# Shaping a nanobody against DNA polymerase kappa

A helical tyrosine, offering both an aromatic ring and a hydroxyl, marked the binding site on the UmuC domain of *Schizosaccharomyces pombe* DNA polymerase kappa. All structures and binding effects here were computed, and none was tested experimentally.

Target sequence: IVHVDCDAFYASIEELKNPKLKSLPMAVGKSVLCTANYVARKFGVRSAMPEFIARKICPDLVVIPLNLSEYAIKSKEIQNVLAQYDSNLCPASIDEFYMNLTSHLRLQELAFTVENITMVVEKIRKQVHEETGVTVSCGIAANKLLAKIASNKRKPNNQFFIPFDEIGISKFMNDLPVREVSGIG

Starting nanobody: EVQLVESGGGLVQPGGSLTLSCAASGFFVHSYKTAWYRQAPGKKRELVAAIDFFGDLKYMDSVKGRFTISRDNAKNSVYLQMNSLRAEDTAVYYCARIEGPSPGDNSWGQGTLVTVSS

Predicted complex (target, then binder):
């Protein structure tokens, strides 16, 4: 199972529309911020933060109103790329997806190895970036819960593989902070 | 922490109307597919209505034209307007955040009871 999580989704779309925003602290929302770009996150701006608090910790923050119709279009573009690798692609939200590469590996006559799975996931991430302009982070694991936890391990624009065997799972779970065990997206 | 809190249930006469509310916290309702389910005594839980992040709506056949699902992004809430209520609409109504194809993938509220009786 692969969990695909779009990096700072709403903010990255706004940066595509106006590239000058990439170098400015910026967040998307109104009274409560939905997401912040990387520059704003360095100041401590976080999702679900009230705008007035965010402006206290980051006075130069640029706040952009939500444009949900454009974000939905971009989500569909990403889904269209991912569907080439799993026709049963499962969106968990506008910016999170689950996919199973088993059928793709069979059709490509690739063995189920760490090397081959890692290569295909890297190809997927590059193709999403090239075709849509936004980046994604991926978690690879035996189940959805572990895959979602894994996708957060090396954010942004990266991937993490949890070995499928019991030893690799136990090692990963023992090293994991408690808050990252949650199934909440 | 994801939470879904339903309200607005109660006793109503056949042909009456009722509005259910679902207040969400821990996530933004515009980013997820959300739905109303119901469970009558002795029956399995069934999907009543859903709204996705594109704004597309889905209804079970028996409620089409009588029930309307909507959301208010500013209040981070989802609503079910129920009109022309019938005895068979009696159930506990649950708000859900849909996270996959299986009901086991969902986040659920605690439910609100709707009773349609004379």
């Amino acid at each position: 199972i692969v969990h695909v999580d779009c990096d700072a989704f709403y903010a990255s779309i706004e940066e595509l529309k106006n590239p000058k925003l990439k170098s400015l602290p910026m967040a998307v929302g109104k009274s409560v911020l939905c997401t912040a770009n990387y520059v704003a996150r360095k100041f401590g701006v976080r999702s679900a933060m009230p705008e007035f608090i965010a402006r206290k910790i980051c006075p130069d923050l640029v706040v952009i109103p939500l444009n949900l119709s454009e974000y939905a279009i971009k989500s569909k573009e990403i889904q269209n790329v991912l569907a080439q690798y799993d026709s049963n692609l499962c969106p968990a939200s506008i910016d999170e997806f689950y996919m199973n590469l088993t059928s793709h590996l069979r059709l490509q006559e690739l063995a189920f190895t760490v090397e081959n799975i890692t290569m295909v996931v890297e190809k997927i991430r590059k193709q999403v970036h090239e075709e849509t302009g936004v980046t994604v982070s991926c978690g690879i694991a035996a189940n959805k819960l572990l895959a979602k936890i894994a996708s957060n391990k090396r954010k942004p624009n990266n991937q993490f593989f949890i070995p499928f065997d019991e030893i690799g799972i136990s090692k990963f779970m023992n090293d994991l902070p408690v808050r990252e065990v949650s199934g909440i997206g | 922490e994801v939470q879904l809190v339903e309200s607005g249930g109660g006793l109503v006469q056949p042909g009456g109307s009722l509005t259910l509310s679902c207040a969400a916290s821990g996530f933004f309702v515009h980013s997820y597919k959300t739905a109303w389910y119901r469970q009558a005594p002795g029956k399995k839980r069934e999907l009543v209505a859903a709204i996705d992040f594109f704004g597309d709506l889905k209804y079970m056949d028996s409620v089409k034209g009588r029930f309307t699902i909507s959301r208010d992004n500013a209040k981070n809430s989802v609503y079910l307007q129920m009109n022309s209520l019938r005895a068979e609409d009696t159930a506990v109504y649950y708000c859900a955040r849909i996270e996959g194809p299986s009901p086991g993938d969902n986040s659920w509220g605690q439910g609100t009871l709707v009773t349609v009786s004379s």

Numbering runs sequentially along each chain, without an antibody scheme. That tyrosine, target Y10, initially hydrogen-bonded to H30 and S31 in the binder's CDR1. CDR2 presented F53 and F54, while D105 in CDR3 formed a salt bridge with target K144. Each round modified the best design so far, called the reference.

## 1. P101T

P101T was predicted to be harmless but no improvement, and was not kept. The CDR3 proline had rested against target C90, whereas threonine found no lasting partner. Binder D105 lost its salt bridge to target K144, and binder F28 gained contact with target A48, possibly compensating.

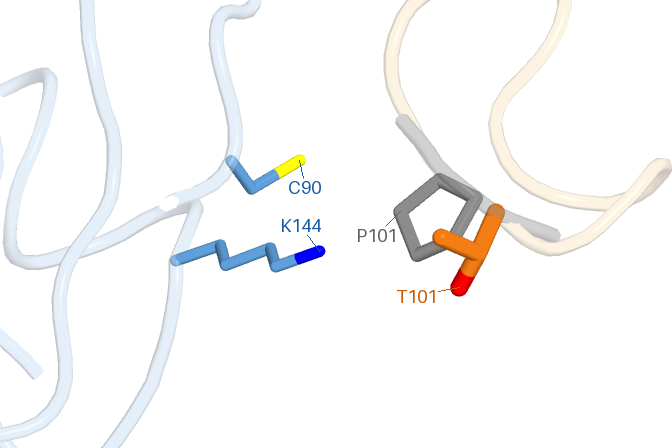
P101T beside target C90 and K144, with the old side chain gray, the new one orange and target residues blue. Dashes in these pictures mark polar contacts in a single prediction; the text follows the consensus of the predictions, so the two can differ.

## 2. H30F

Computed binding went down slightly with H30F. Histidine had hydrogen-bonded to target Y10 and nestled against Y10, L66 and L68. Phenylalanine cannot make that bond, a plausible cost, although the mutant could not be placed reliably. H30 stayed.

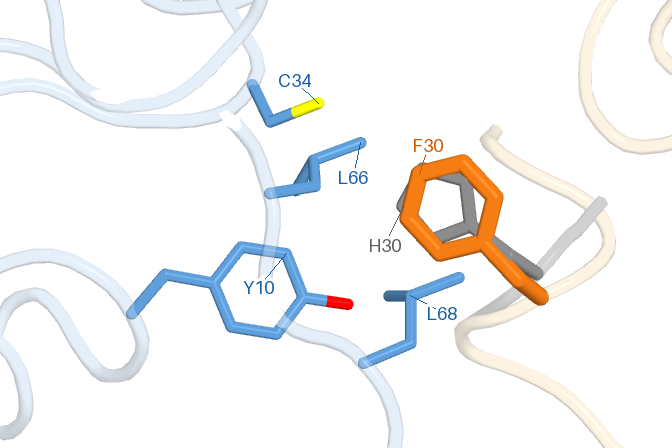
H30F with target Y10, C34, L66 and L68.

## 3. H30V+Y32H

The H30V+Y32H variant was expected to be a weaker binder and was dropped. It replaced the CDR1 side chains bonding to target Y10 and touching target S93, respectively. Its binding geometry was uncertain, and neither mutation could be blamed alone.

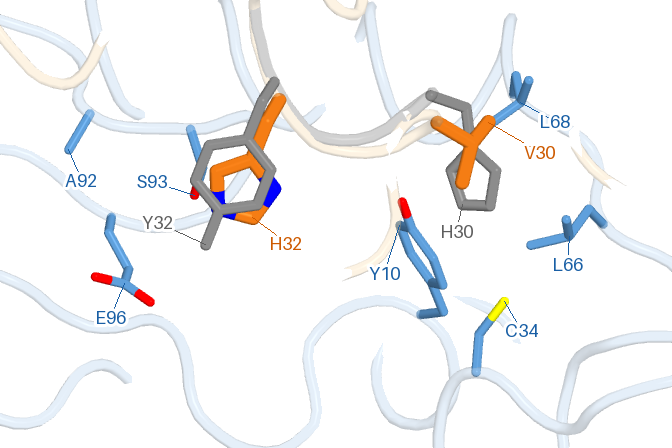
H30V+Y32H with target Y10, L66, L68, S93 and their neighbors.

## 4. Y32L

With Y32L, predicted affinity fell sharply, so tyrosine remained. Its ring had lain against target S93, while the leucine variant gave no trustworthy arrangement. A branched, purely nonpolar side chain may have suited the surroundings of that serine poorly.

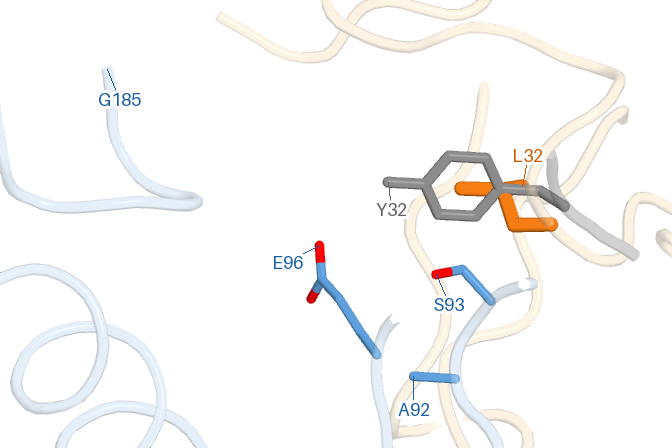
Y32L with target A92, S93, E96 and G185.

## 5. S31A+S102G

S31A+S102G was predicted to be helpful and became the reference. Alanine gave up serine's hydrogen bond to target Y10 but preserved the bond between its own backbone and that of target I94. Position 102, in CDR3, had no persistent target contact before or after. The serine's bond to Y10 thus appeared dispensable, but the contacts did not explain the gain or show which mutation caused it.

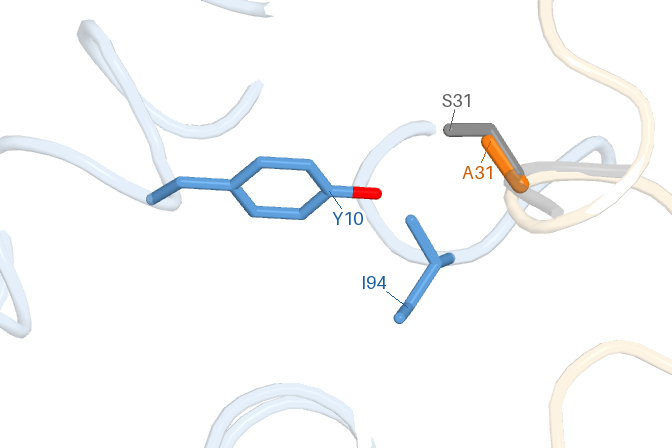
S31A with target Y10 and I94.

## 6. N106F

Predicted affinity rose with N106F, which was carried forward. Neither asparagine nor phenylalanine at this CDR3 position steadily touched the target, but binder E99 now settled against target A92. The benefit may have been indirect, through the shape of the loop.

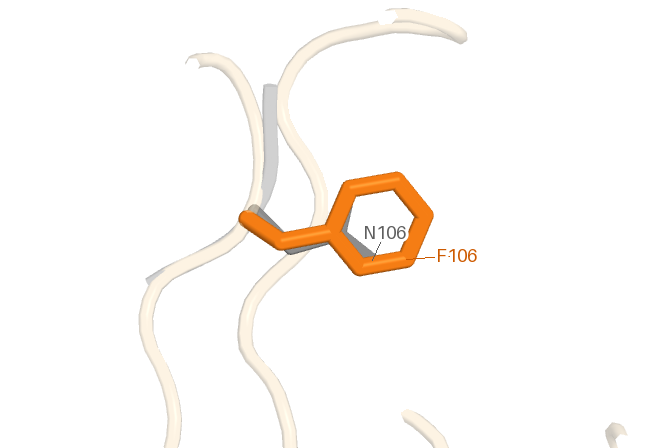
N106F, with no target residue near enough to draw.

## 7. E99M

E99M left computed binding about level and was not adopted. Methionine met target A92 as glutamate had, suggesting that this contact needed no charge. Elsewhere, binder F53 lost touch with target P91.

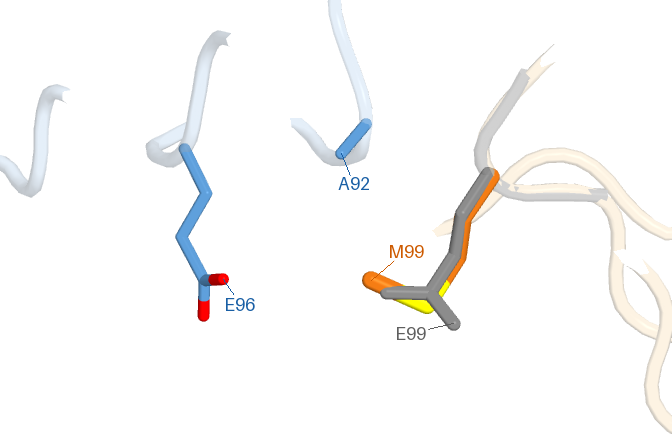
E99M with target A92 and E96.

## 8. P101M

Predicted affinity hardly moved with P101M, so proline stayed. By now it only grazed target C90, and methionine formed no stable contact. Binder E1 and V2 reached target I184 and G185, respectively, without evident benefit.

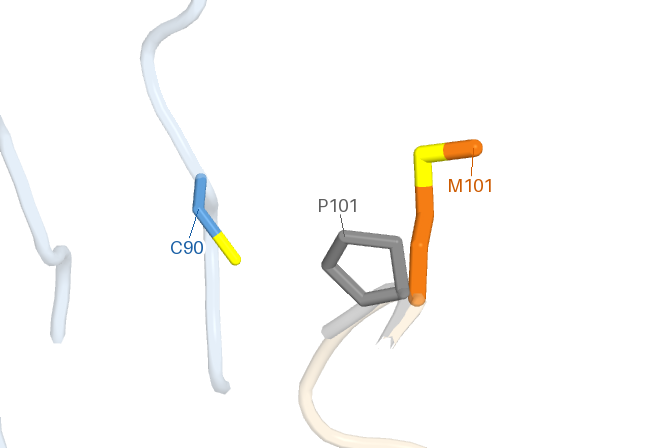
P101M with target C90.

## 9. E99L

The E99L variant was expected to bind about as well as the reference, which stood. Leucine also leaned on target A92, so a more hydrophobic partner for that small methyl group again seemed to add nothing.

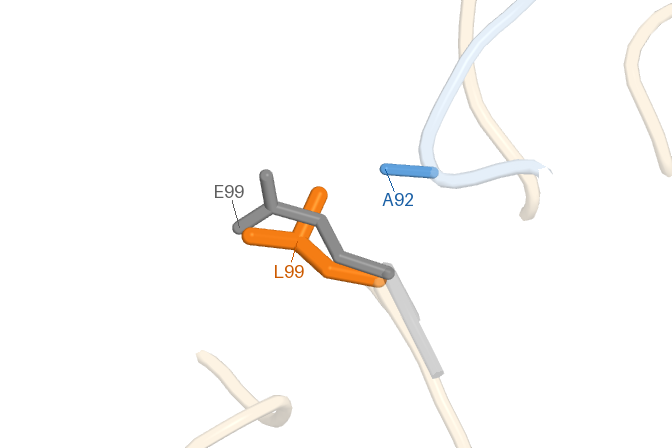
E99L with target A92.

## 10. Y32N

Y32N was predicted to be harmless, though it was not retained. Tyrosine's packing against target S93 gave way to light contact with A92 and S93, while binder A31 gained packing against target I94. Set beside Y32L, this suggested that polarity mattered more here than a large ring.

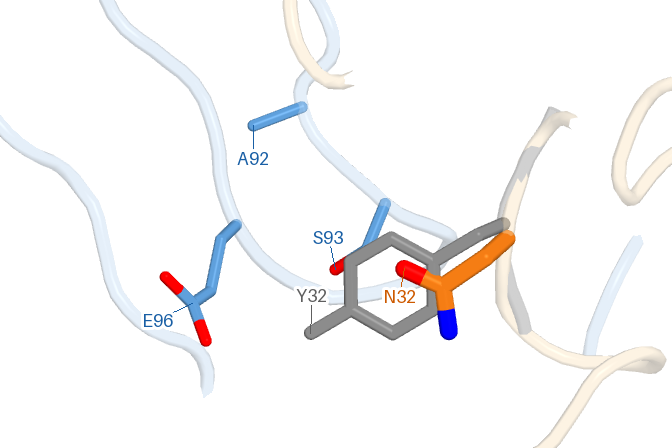
Y32N with target A92, S93 and E96.

## 11. A31W+Y32I

Computed binding went down steeply with A31W+Y32I, and the pair was discarded. The original residues had supplied the backbone bond to target I94 and packing against target S93; their replacements could not be positioned with confidence. Isoleucine may have shared leucine's difficulty, but tryptophan's bulk could also have contributed.

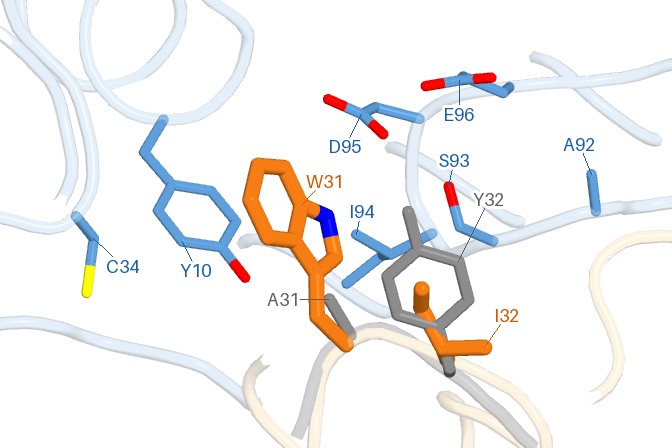
A31W+Y32I with target Y10, C34 and A92 through E96.

## 12. A31Y

A31Y made little difference to predicted affinity, and alanine remained. Tyrosine kept the backbone bond to target I94 and added packing against target Y10, I94 and D95. There was apparently room for a ring, but extra contact did not guarantee a gain.

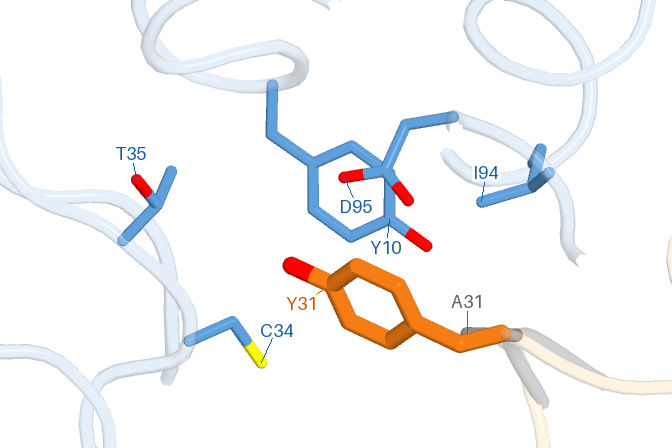
A31Y with target Y10, C34, T35, I94 and D95.

## 13. F53W

The F53W variant was expected to be a stronger binder and became the reference. In CDR2, phenylalanine had covered target P91, S93 and I94. Tryptophan held those contacts and extended to A92, its broader ring probably fitting this stretch of the target more fully.

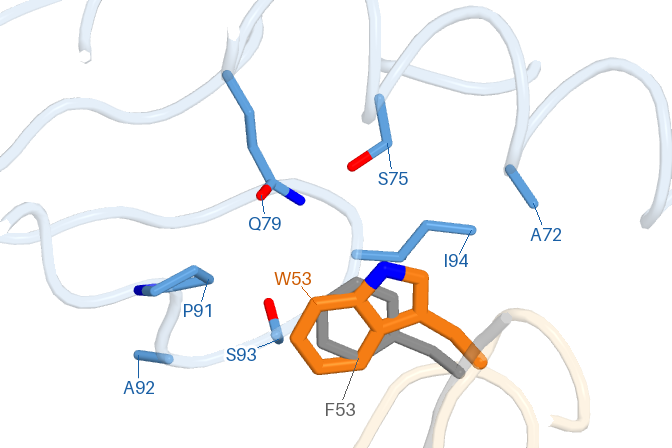
F53W with target A72, S75, Q79 and P91 through I94.

## 14. F28V

F28V was predicted to be very harmful and was rejected. The CDR1 phenylalanine had spanned target V32 and C34, whereas valine touched C34 and A48. Binder F54 also lost contact with target K76. Binder H30 gained packing against target C34 and L66, and binder Y32 a hydrogen bond to target E96, yet these apparently could not make up for the ring's reach.

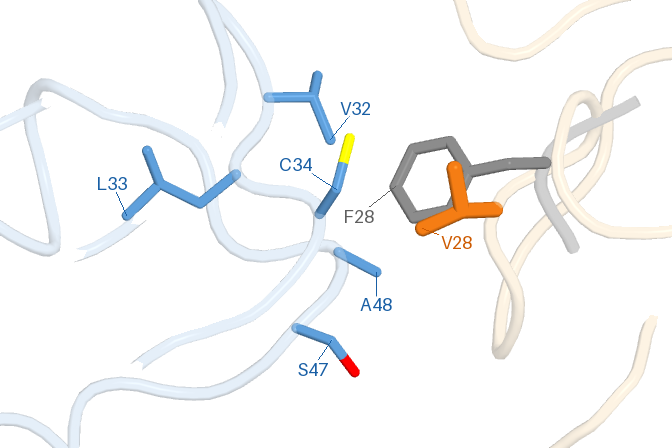
F28V with target V32, L33, C34, S47 and A48.

## 15. E99D

Predicted affinity fell slightly with E99D, so glutamate stayed. It had pressed against target A92 despite lying near the negatively charged target E96. Aspartate, one carbon shorter, only skimmed target C90, P91 and A92. Since methionine and leucine were tolerated, packing against A92 probably mattered more than charge.

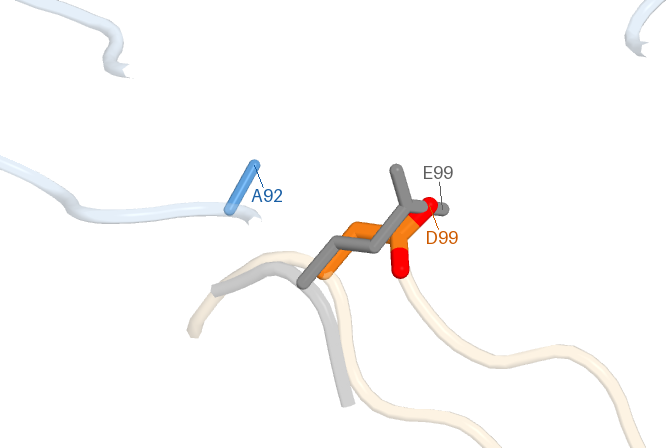
E99D with target A92.

## The resulting design

The best design carried S31A+F53W+S102G+N106F. It was expected to be a much stronger binder than the starting nanobody, with moderate confidence in its modeled interface.

Final sequence: EVQLVESGGGLVQPGGSLTLSCAASGFFVHAYKTAWYRQAPGKKRELVAAIDWFGDLKYMDSVKGRFTISRDNAKNSVYLQMNSLRAEDTAVYYCARIEGPGPGDFSWGQGTLVTVSS

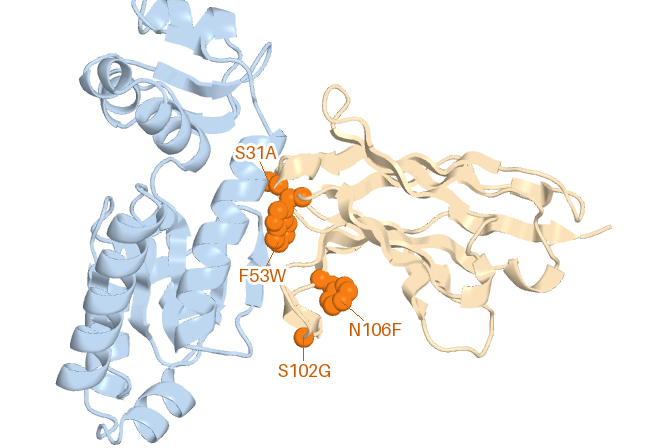
The final complex, with the target pale blue, the binder pale orange and side chains differing from the start as orange spheres.

## What this target wants

The predictions favored aromatic binder residues at two positions: phenylalanine at 28 against target V32 and C34, and tryptophan at 53 across target P91 through I94. They mildly preferred histidine to phenylalanine at 30, facing target Y10. Position 31 bonded to target I94 through its backbone and accepted alanine or tyrosine, while 32 accepted tyrosine or asparagine beside target S93. Binder F54 against target A72 and K76, and binder D105 paired with target K144, also carried the interface but were never varied.

In CDR3, the predictions favored F106 despite its lack of steady contact, and glutamate, methionine or leucine at 99 to reach target A92. G102 was assessed only alongside A31. The changes to avoid were shrinking F28 to valine, placing a branched hydrophobic residue at 32 and, less seriously, shortening E99 to aspartate.